The target is a bacterial TlpA family protein disulfide reductase.

Target sequence: MTKNSIIPINYIFQLSNKIIKFSFIYLLFVTFNIAQAININNIVRSTNDIWREEKKIKVPNFSLTDLDDNIYTNISTQGKYLVINFWATWCPPCLKEIPTFVKFYEKNKDRILILGLNYEQDDKIAIMEFTDTFMVNYPIILFDDKNRTQFKEFGEIVGMPTTYIYGPNGNLVDYQIGEMNIKDLEKAILK

Starting binder: MKVLKKKNGVILFVSKDKEELIKEAKKYMPDLKIVNEAKYDSSYDILRVWDNGEIYVGYLKIK

Every structure and outcome here comes from computation, and none has been measured.

## Mutant 1: K6L + W50F

On the binder's first strand, K6 hydrogen-bonds to target T89 and forms a salt bridge with D122. Binder W50, on the fourth strand, rests against target P92, L95 and K96.

The mutant scores far below the starting design, and no reliable bound arrangement emerges. Leucine cannot make lysine's polar contacts, and phenylalanine covers less surface than tryptophan, so either change could be responsible.

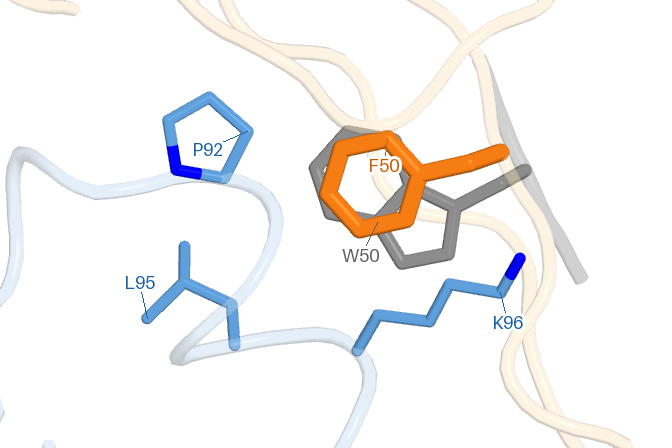
Binder W50F beside target P92, L95 and K96, with the old side chain in gray, the new one in orange and target residues in blue. Dashes in these pictures mark polar contacts in a single prediction; some don't hold up in repeat predictions, and the text doesn't count them.

## Mutant 2: K2L + I55V

Binder K2, on the first strand, and I55, in a loop, both only graze target T133.

Replacing them is computed to be highly unfavorable, and the starting design stays. The binder's placement becomes uncertain, which such slight original contacts do little to explain.

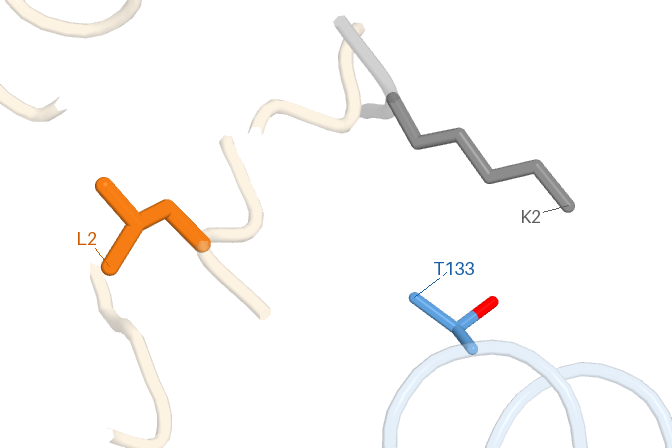
Binder K2L near target T133, with the mutant overlaid on the earlier design's pose.

## Mutant 3: L4Y

L4 sits on the binder's first strand, against the target's helical residues E129, F130 and T133.

The tyrosine version is expected to be a stronger binder and becomes the running best. Y4 still lies against target E129 and F130, and adds hydrogen bonds to E129 and T133. Binder K2 gains a salt bridge to E129, although binder Y59 loses its hydrogen bond to the backbone of target W90. Tyrosine probably suits this mixed patch because it offers both a ring for packing and a hydroxyl for polar neighbors.

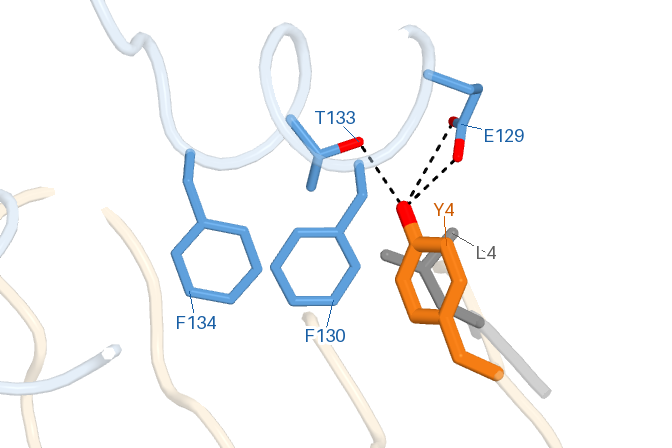
Binder L4Y with target E129, F130, T133 and F134.

## Mutant 4: I55F + Y59W

In the running best, loop residue I55 touches target F134, while Y59, on the binder's fifth strand, leans on target P92.

Together the substitutions are predicted to stabilize the complex, and both are carried forward. F55 reaches target T133 as well as F134. W59 keeps the P92 contact and restores the hydrogen bond to the backbone of target W90, a residue that binder V10 now also meets. The larger aromatics seem to outweigh the loss of polar links from binder K2 and Y4 to target E129, though neither can be credited alone.

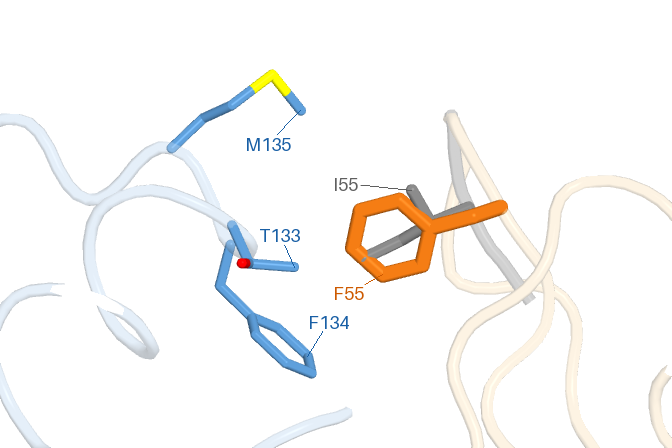
Binder I55F next to target T133, F134 and M135.

## Mutant 5: Y4S + A38F

Binder Y4 currently contacts target F130 and hydrogen-bonds to T133. A38, in a binder loop, nestles against target P92 and K96.

This pair is expected to give a much weaker binder and is dropped. There is no dependable complex to inspect. Serine is probably too short to do tyrosine's job, and phenylalanine may be awkward in alanine's place.

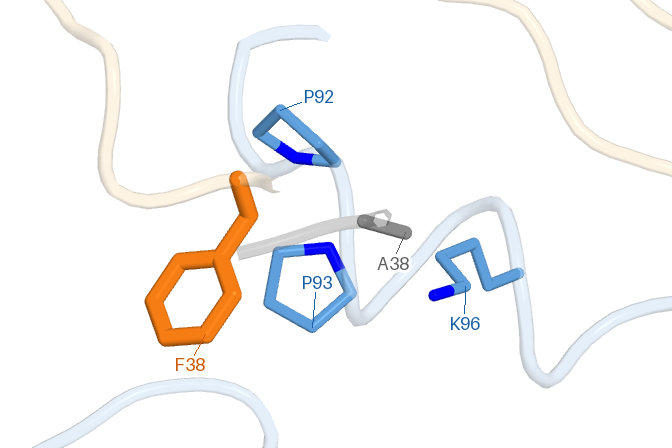
Binder A38F alongside target P92, P93 and K96.

## Mutant 6: A38L + V57I

Two small nonpolar binder residues grow: A38, which touches target P92 and K96, and V57, which meets target F134 from the fifth strand.

The mutant scores about level with the running best and is not adopted. L38 keeps alanine's partners, and I57 adds target L95. Elsewhere, binder Y40 gains target C91 and P93, while binder W50 loses P92 and binder K6 loses a salt bridge to target E120. The gains and losses plausibly cancel.

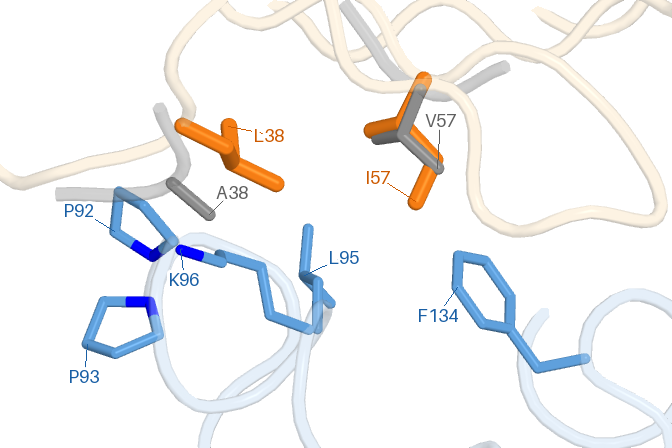
Binder A38L + V57I among target P92, P93, L95, K96 and F134.

## Mutant 7: A38Y + F55S

Both substitutions fall in binder loops, where A38 contacts target P92 and K96, and F55 covers target T133 and F134.

The combination is predicted to destabilize the complex severely, so the running best stands. No trustworthy binding geometry is found. Serine would give up the aromatic packing against target F134, a likely cost, though the bulky tyrosine could contribute too.

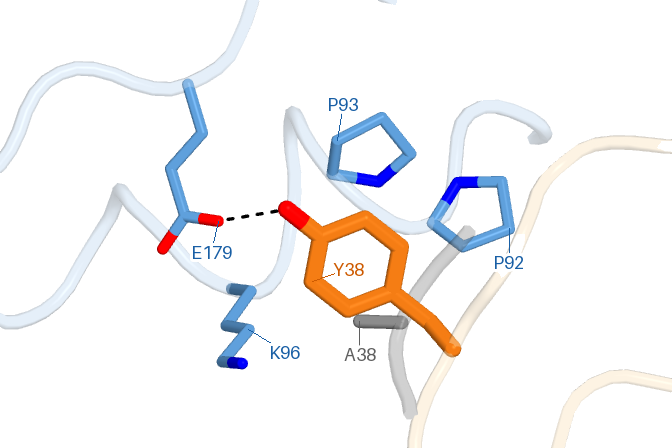
Binder A38Y with target P92, P93, K96 and E179.

## Mutant 8: L32P + E54N

Binder L32 lies in a loop with no lasting target contact. E54, in another binder loop, touches target M135.

The pair is computed to be favorable, and both substitutions join the running best. P32 remains off the interface and N54 still touches M135. The new contacts appear elsewhere: target E129 regains its salt bridge with binder K2, plus its hydrogen bond and packing with binder Y4. Proline may stiffen its loop, or removing a negative charge may help near an acidic target helix, but the contacts do not settle the cause.

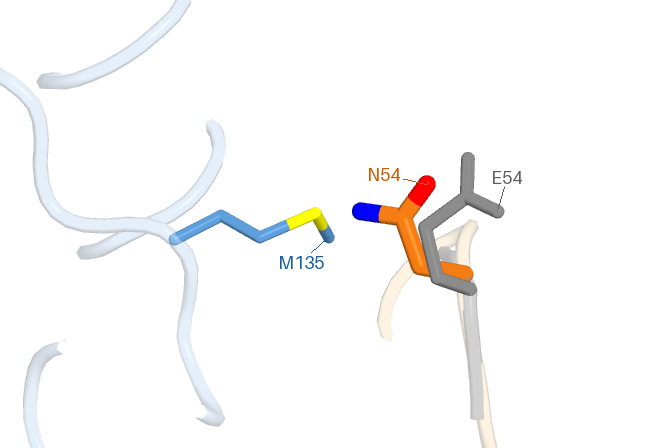
Binder E54N beside target M135.

## Mutant 9: A38I + F55R

Isoleucine replaces the binder alanine next to target P92 and K96, and arginine replaces the ring lying on target T133 and F134.

The result scores far below the running best and is discarded, with no clear placement on the target. Both polar replacements for F55 have now accompanied large losses, suggesting that this spot prefers a hydrophobic group. Each came with a change at binder position 38, however, so the blame cannot be assigned.

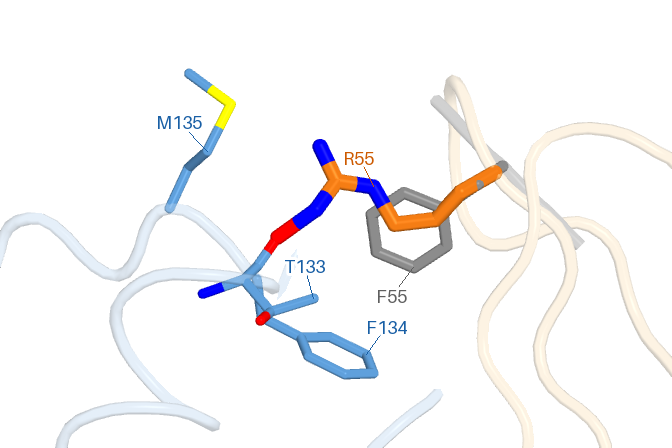
Binder F55R near target T133, F134 and M135.

## Mutant 10: L12W + A38F

From the binder's second strand, L12 contacts target L95. Binder A38 again starts against target P92 and K96.

Placing aromatics at both sites is computed to be strongly unfavorable, and neither is kept. W12 trades target L95 for F130 and F134, while F38 adds target P93. Meanwhile, binder Y4 loses target F130, binder Y40 loses target W90, and the K2 salt bridge breaks. The big rings appear to win their contacts by displacing established ones.

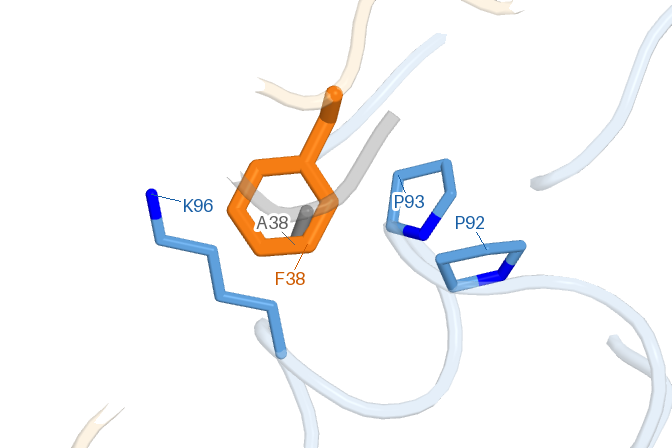
Binder A38F and target residues P92, P93 and K96.

## Mutant 11: V10M + N52T

V10, on the binder's second strand, touches target W90, and binder loop residue N52 touches target P99.

This mutant is expected to be a weaker binder and is set aside. M10 and T52 keep the same partners, and binder K6 and L12 pick up target W90 and F130, respectively. Binder Y4, though, loses both its hydrogen bond and its packing with target E129. A small shift across the interface may be the cost, and either substitution could cause it.

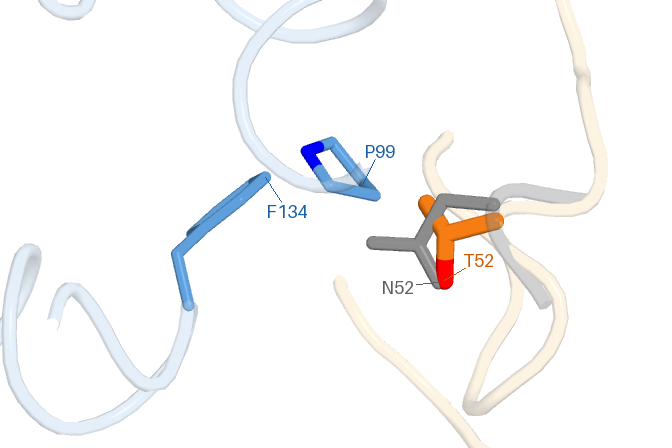
Binder N52T with target P99 and F134.

## Mutant 12: Y40K

Y40 extends from a binder loop to lie against target W90 and P92.

Lysine here is predicted to destabilize the complex greatly, so tyrosine stays. K40 makes no persistent contact, and nearby binder A38 comes away from target P92 and K96. New contacts elsewhere, including binder N8 with target W90, do not compensate. A charged side chain is probably a poor match for this nonpolar tryptophan and proline surface, letting the loop disengage.

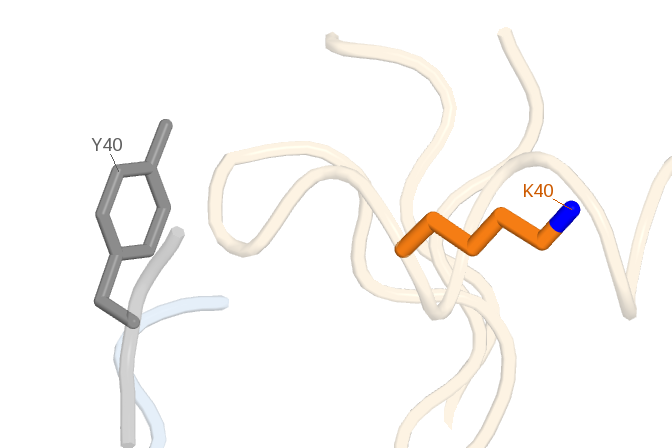
Binder Y40K, with the old binder overlaid on the new pose and no target residue near enough to draw.

## Mutant 13: V14M

V14, on the binder's second strand, sits against target F134.

With methionine, the design scores below the running best and is not retained. M14 touches target F130 and T133 as well as F134, but target E129 loses its salt bridge to binder K2 and its hydrogen bond to binder Y4. The longer side chain may nudge the binder out of register with this helix, exchanging useful polar contacts for extra packing.

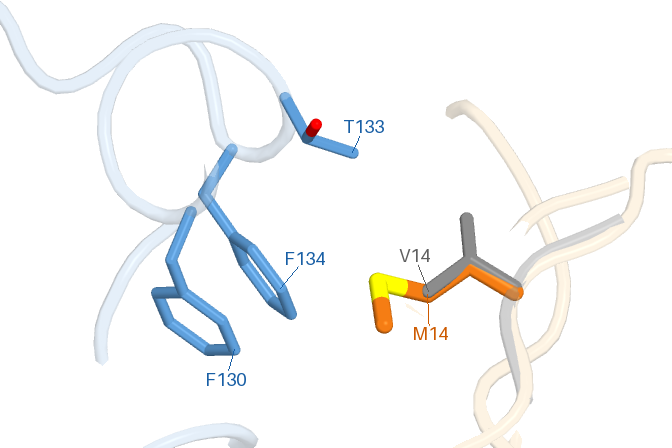
Binder V14M beside target F130, T133 and F134.

## Mutant 14: L12I + N52L

Before these substitutions, binder L12 contacts target L95 and binder N52 contacts target P99.

Predicted binding is essentially unchanged, and the running best remains. I12 switches to target F130, while L52 spreads across target K96, P99 and F134. Target T133 gains binder V14 but loses binder F55. These moderately sized hydrophobic groups seem to redistribute the packing without improving it.

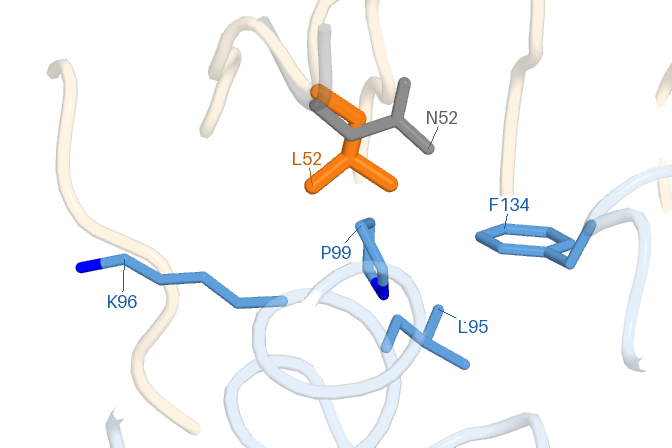
Binder N52L among target L95, K96, P99 and F134.

## Mutant 15: Y40M

Methionine now takes the place of the binder tyrosine that covers target W90 and P92.

The change is computed to be roughly neutral and is not carried forward. M40 holds both contacts and also reaches target C91. Set beside the lysine result, this suggests that the position needs a sizable nonpolar surface, with the ring and hydroxyl being dispensable.

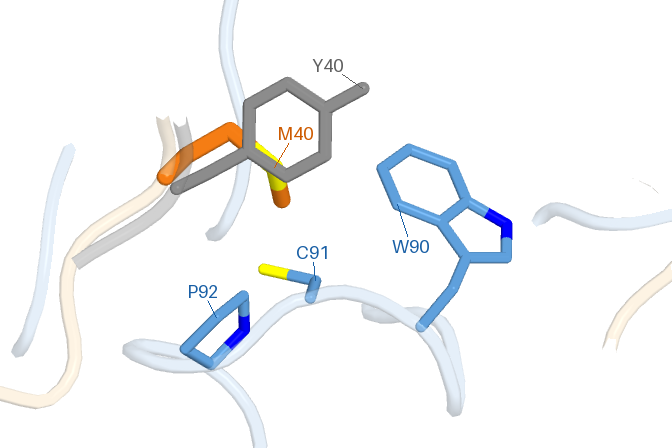
Binder Y40M with target W90, C91 and P92.

## Mutant 16: N8L + L12W

Binder loop residue N8 only brushes target W90, and binder L12 rests on target L95.

The mutant is expected to be a far weaker binder and is dropped. L8 finds no stable partner. W12 keeps target L95, adds F130 and hydrogen-bonds to the backbone of T89, yet binder K2 and Y4 lose their polar links to target E129. Both mutants containing W12 fare badly and break the K2 salt bridge, which points to excess bulk here, although neither tests tryptophan alone.

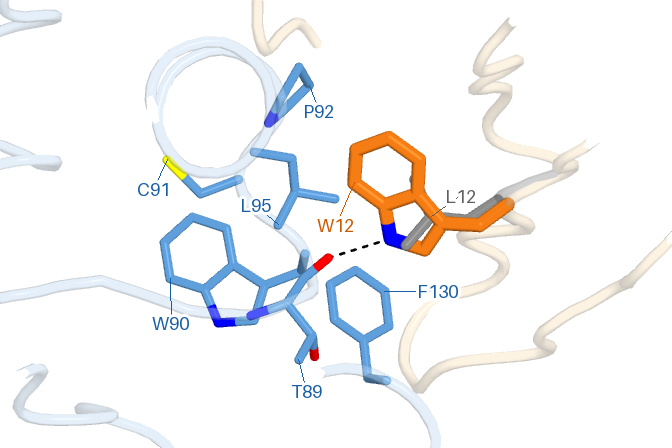
Binder L12W surrounded by target T89, W90, C91, P92, L95 and F130.

## Mutant 17: K2M

In the running best, K2 forms a salt bridge with target E129 and a hydrogen bond with T133.

Methionine is predicted to destabilize the complex, so lysine stays. M2 has no sustained target contact, and binder Y4 also lets go of E129, although binder N52 gains a hydrogen bond to the backbone of target L95. Since methionine is likewise long and flexible, the missing charged tip is the likely cause.

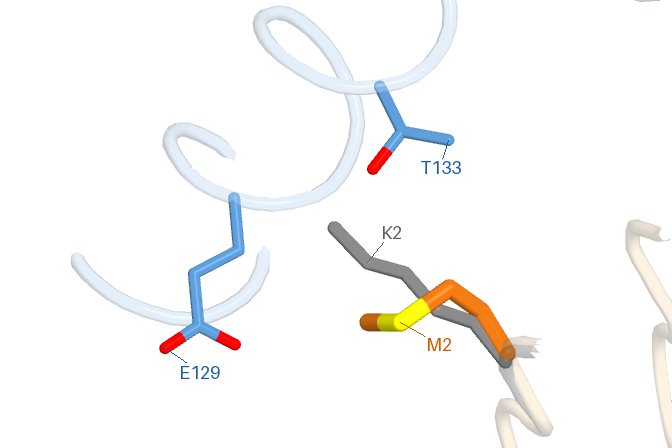
Binder K2M near target E129 and T133.

## What the predictions favor

The best design overall is mutant 8, which carries L4Y + L32P + E54N + I55F + Y59W. It scores far above the starting design, and its interface is predicted with confidence.

Final binder: MKVYKKKNGVILFVSKDKEELIKEAKKYMPDPKIVNEAKYDSSYDILRVWDNGNFYVGWLKIK

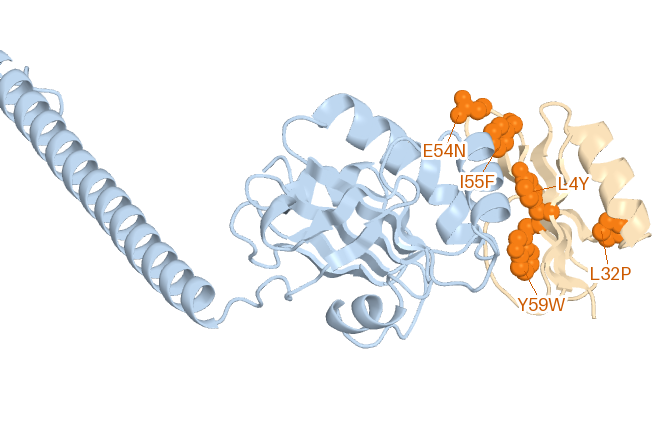
The whole final complex, with the target in pale blue, the binder in pale orange and side chains that differ from the start as orange spheres.

Along the target helix bearing E129, F130, T133 and F134, the predictions favor polar contacts beside hydrophobic packing. Lysine at binder position 2 and tyrosine at 4 engage E129 and T133, and single substitutions support both choices. Target F134 is covered by compact aliphatic residues at binder positions 14 and 57 and by phenylalanine at 55, whose benefit is seen only together with W59.

Around target W90 and P92, they favor substantial, uncharged side chains: tyrosine or methionine at binder position 40, and the final design's tryptophans at 50 and 59, the latter also bonding to the target backbone. Binder V10, L12 and A38 fill in against target W90, L95 and P92, respectively, while binder K6 supplies polar links to target T89 and D122.

The predictions argue against lysine at binder position 40, removing the charge at 2 and lengthening 14 to methionine. Paired substitutions also cast doubt on polar residues at 55 and large aromatics at 12 or 38. Extra contacts at one site often come with losses at another, so added bulk is best judged by what happens across the whole interface, particularly at target E129.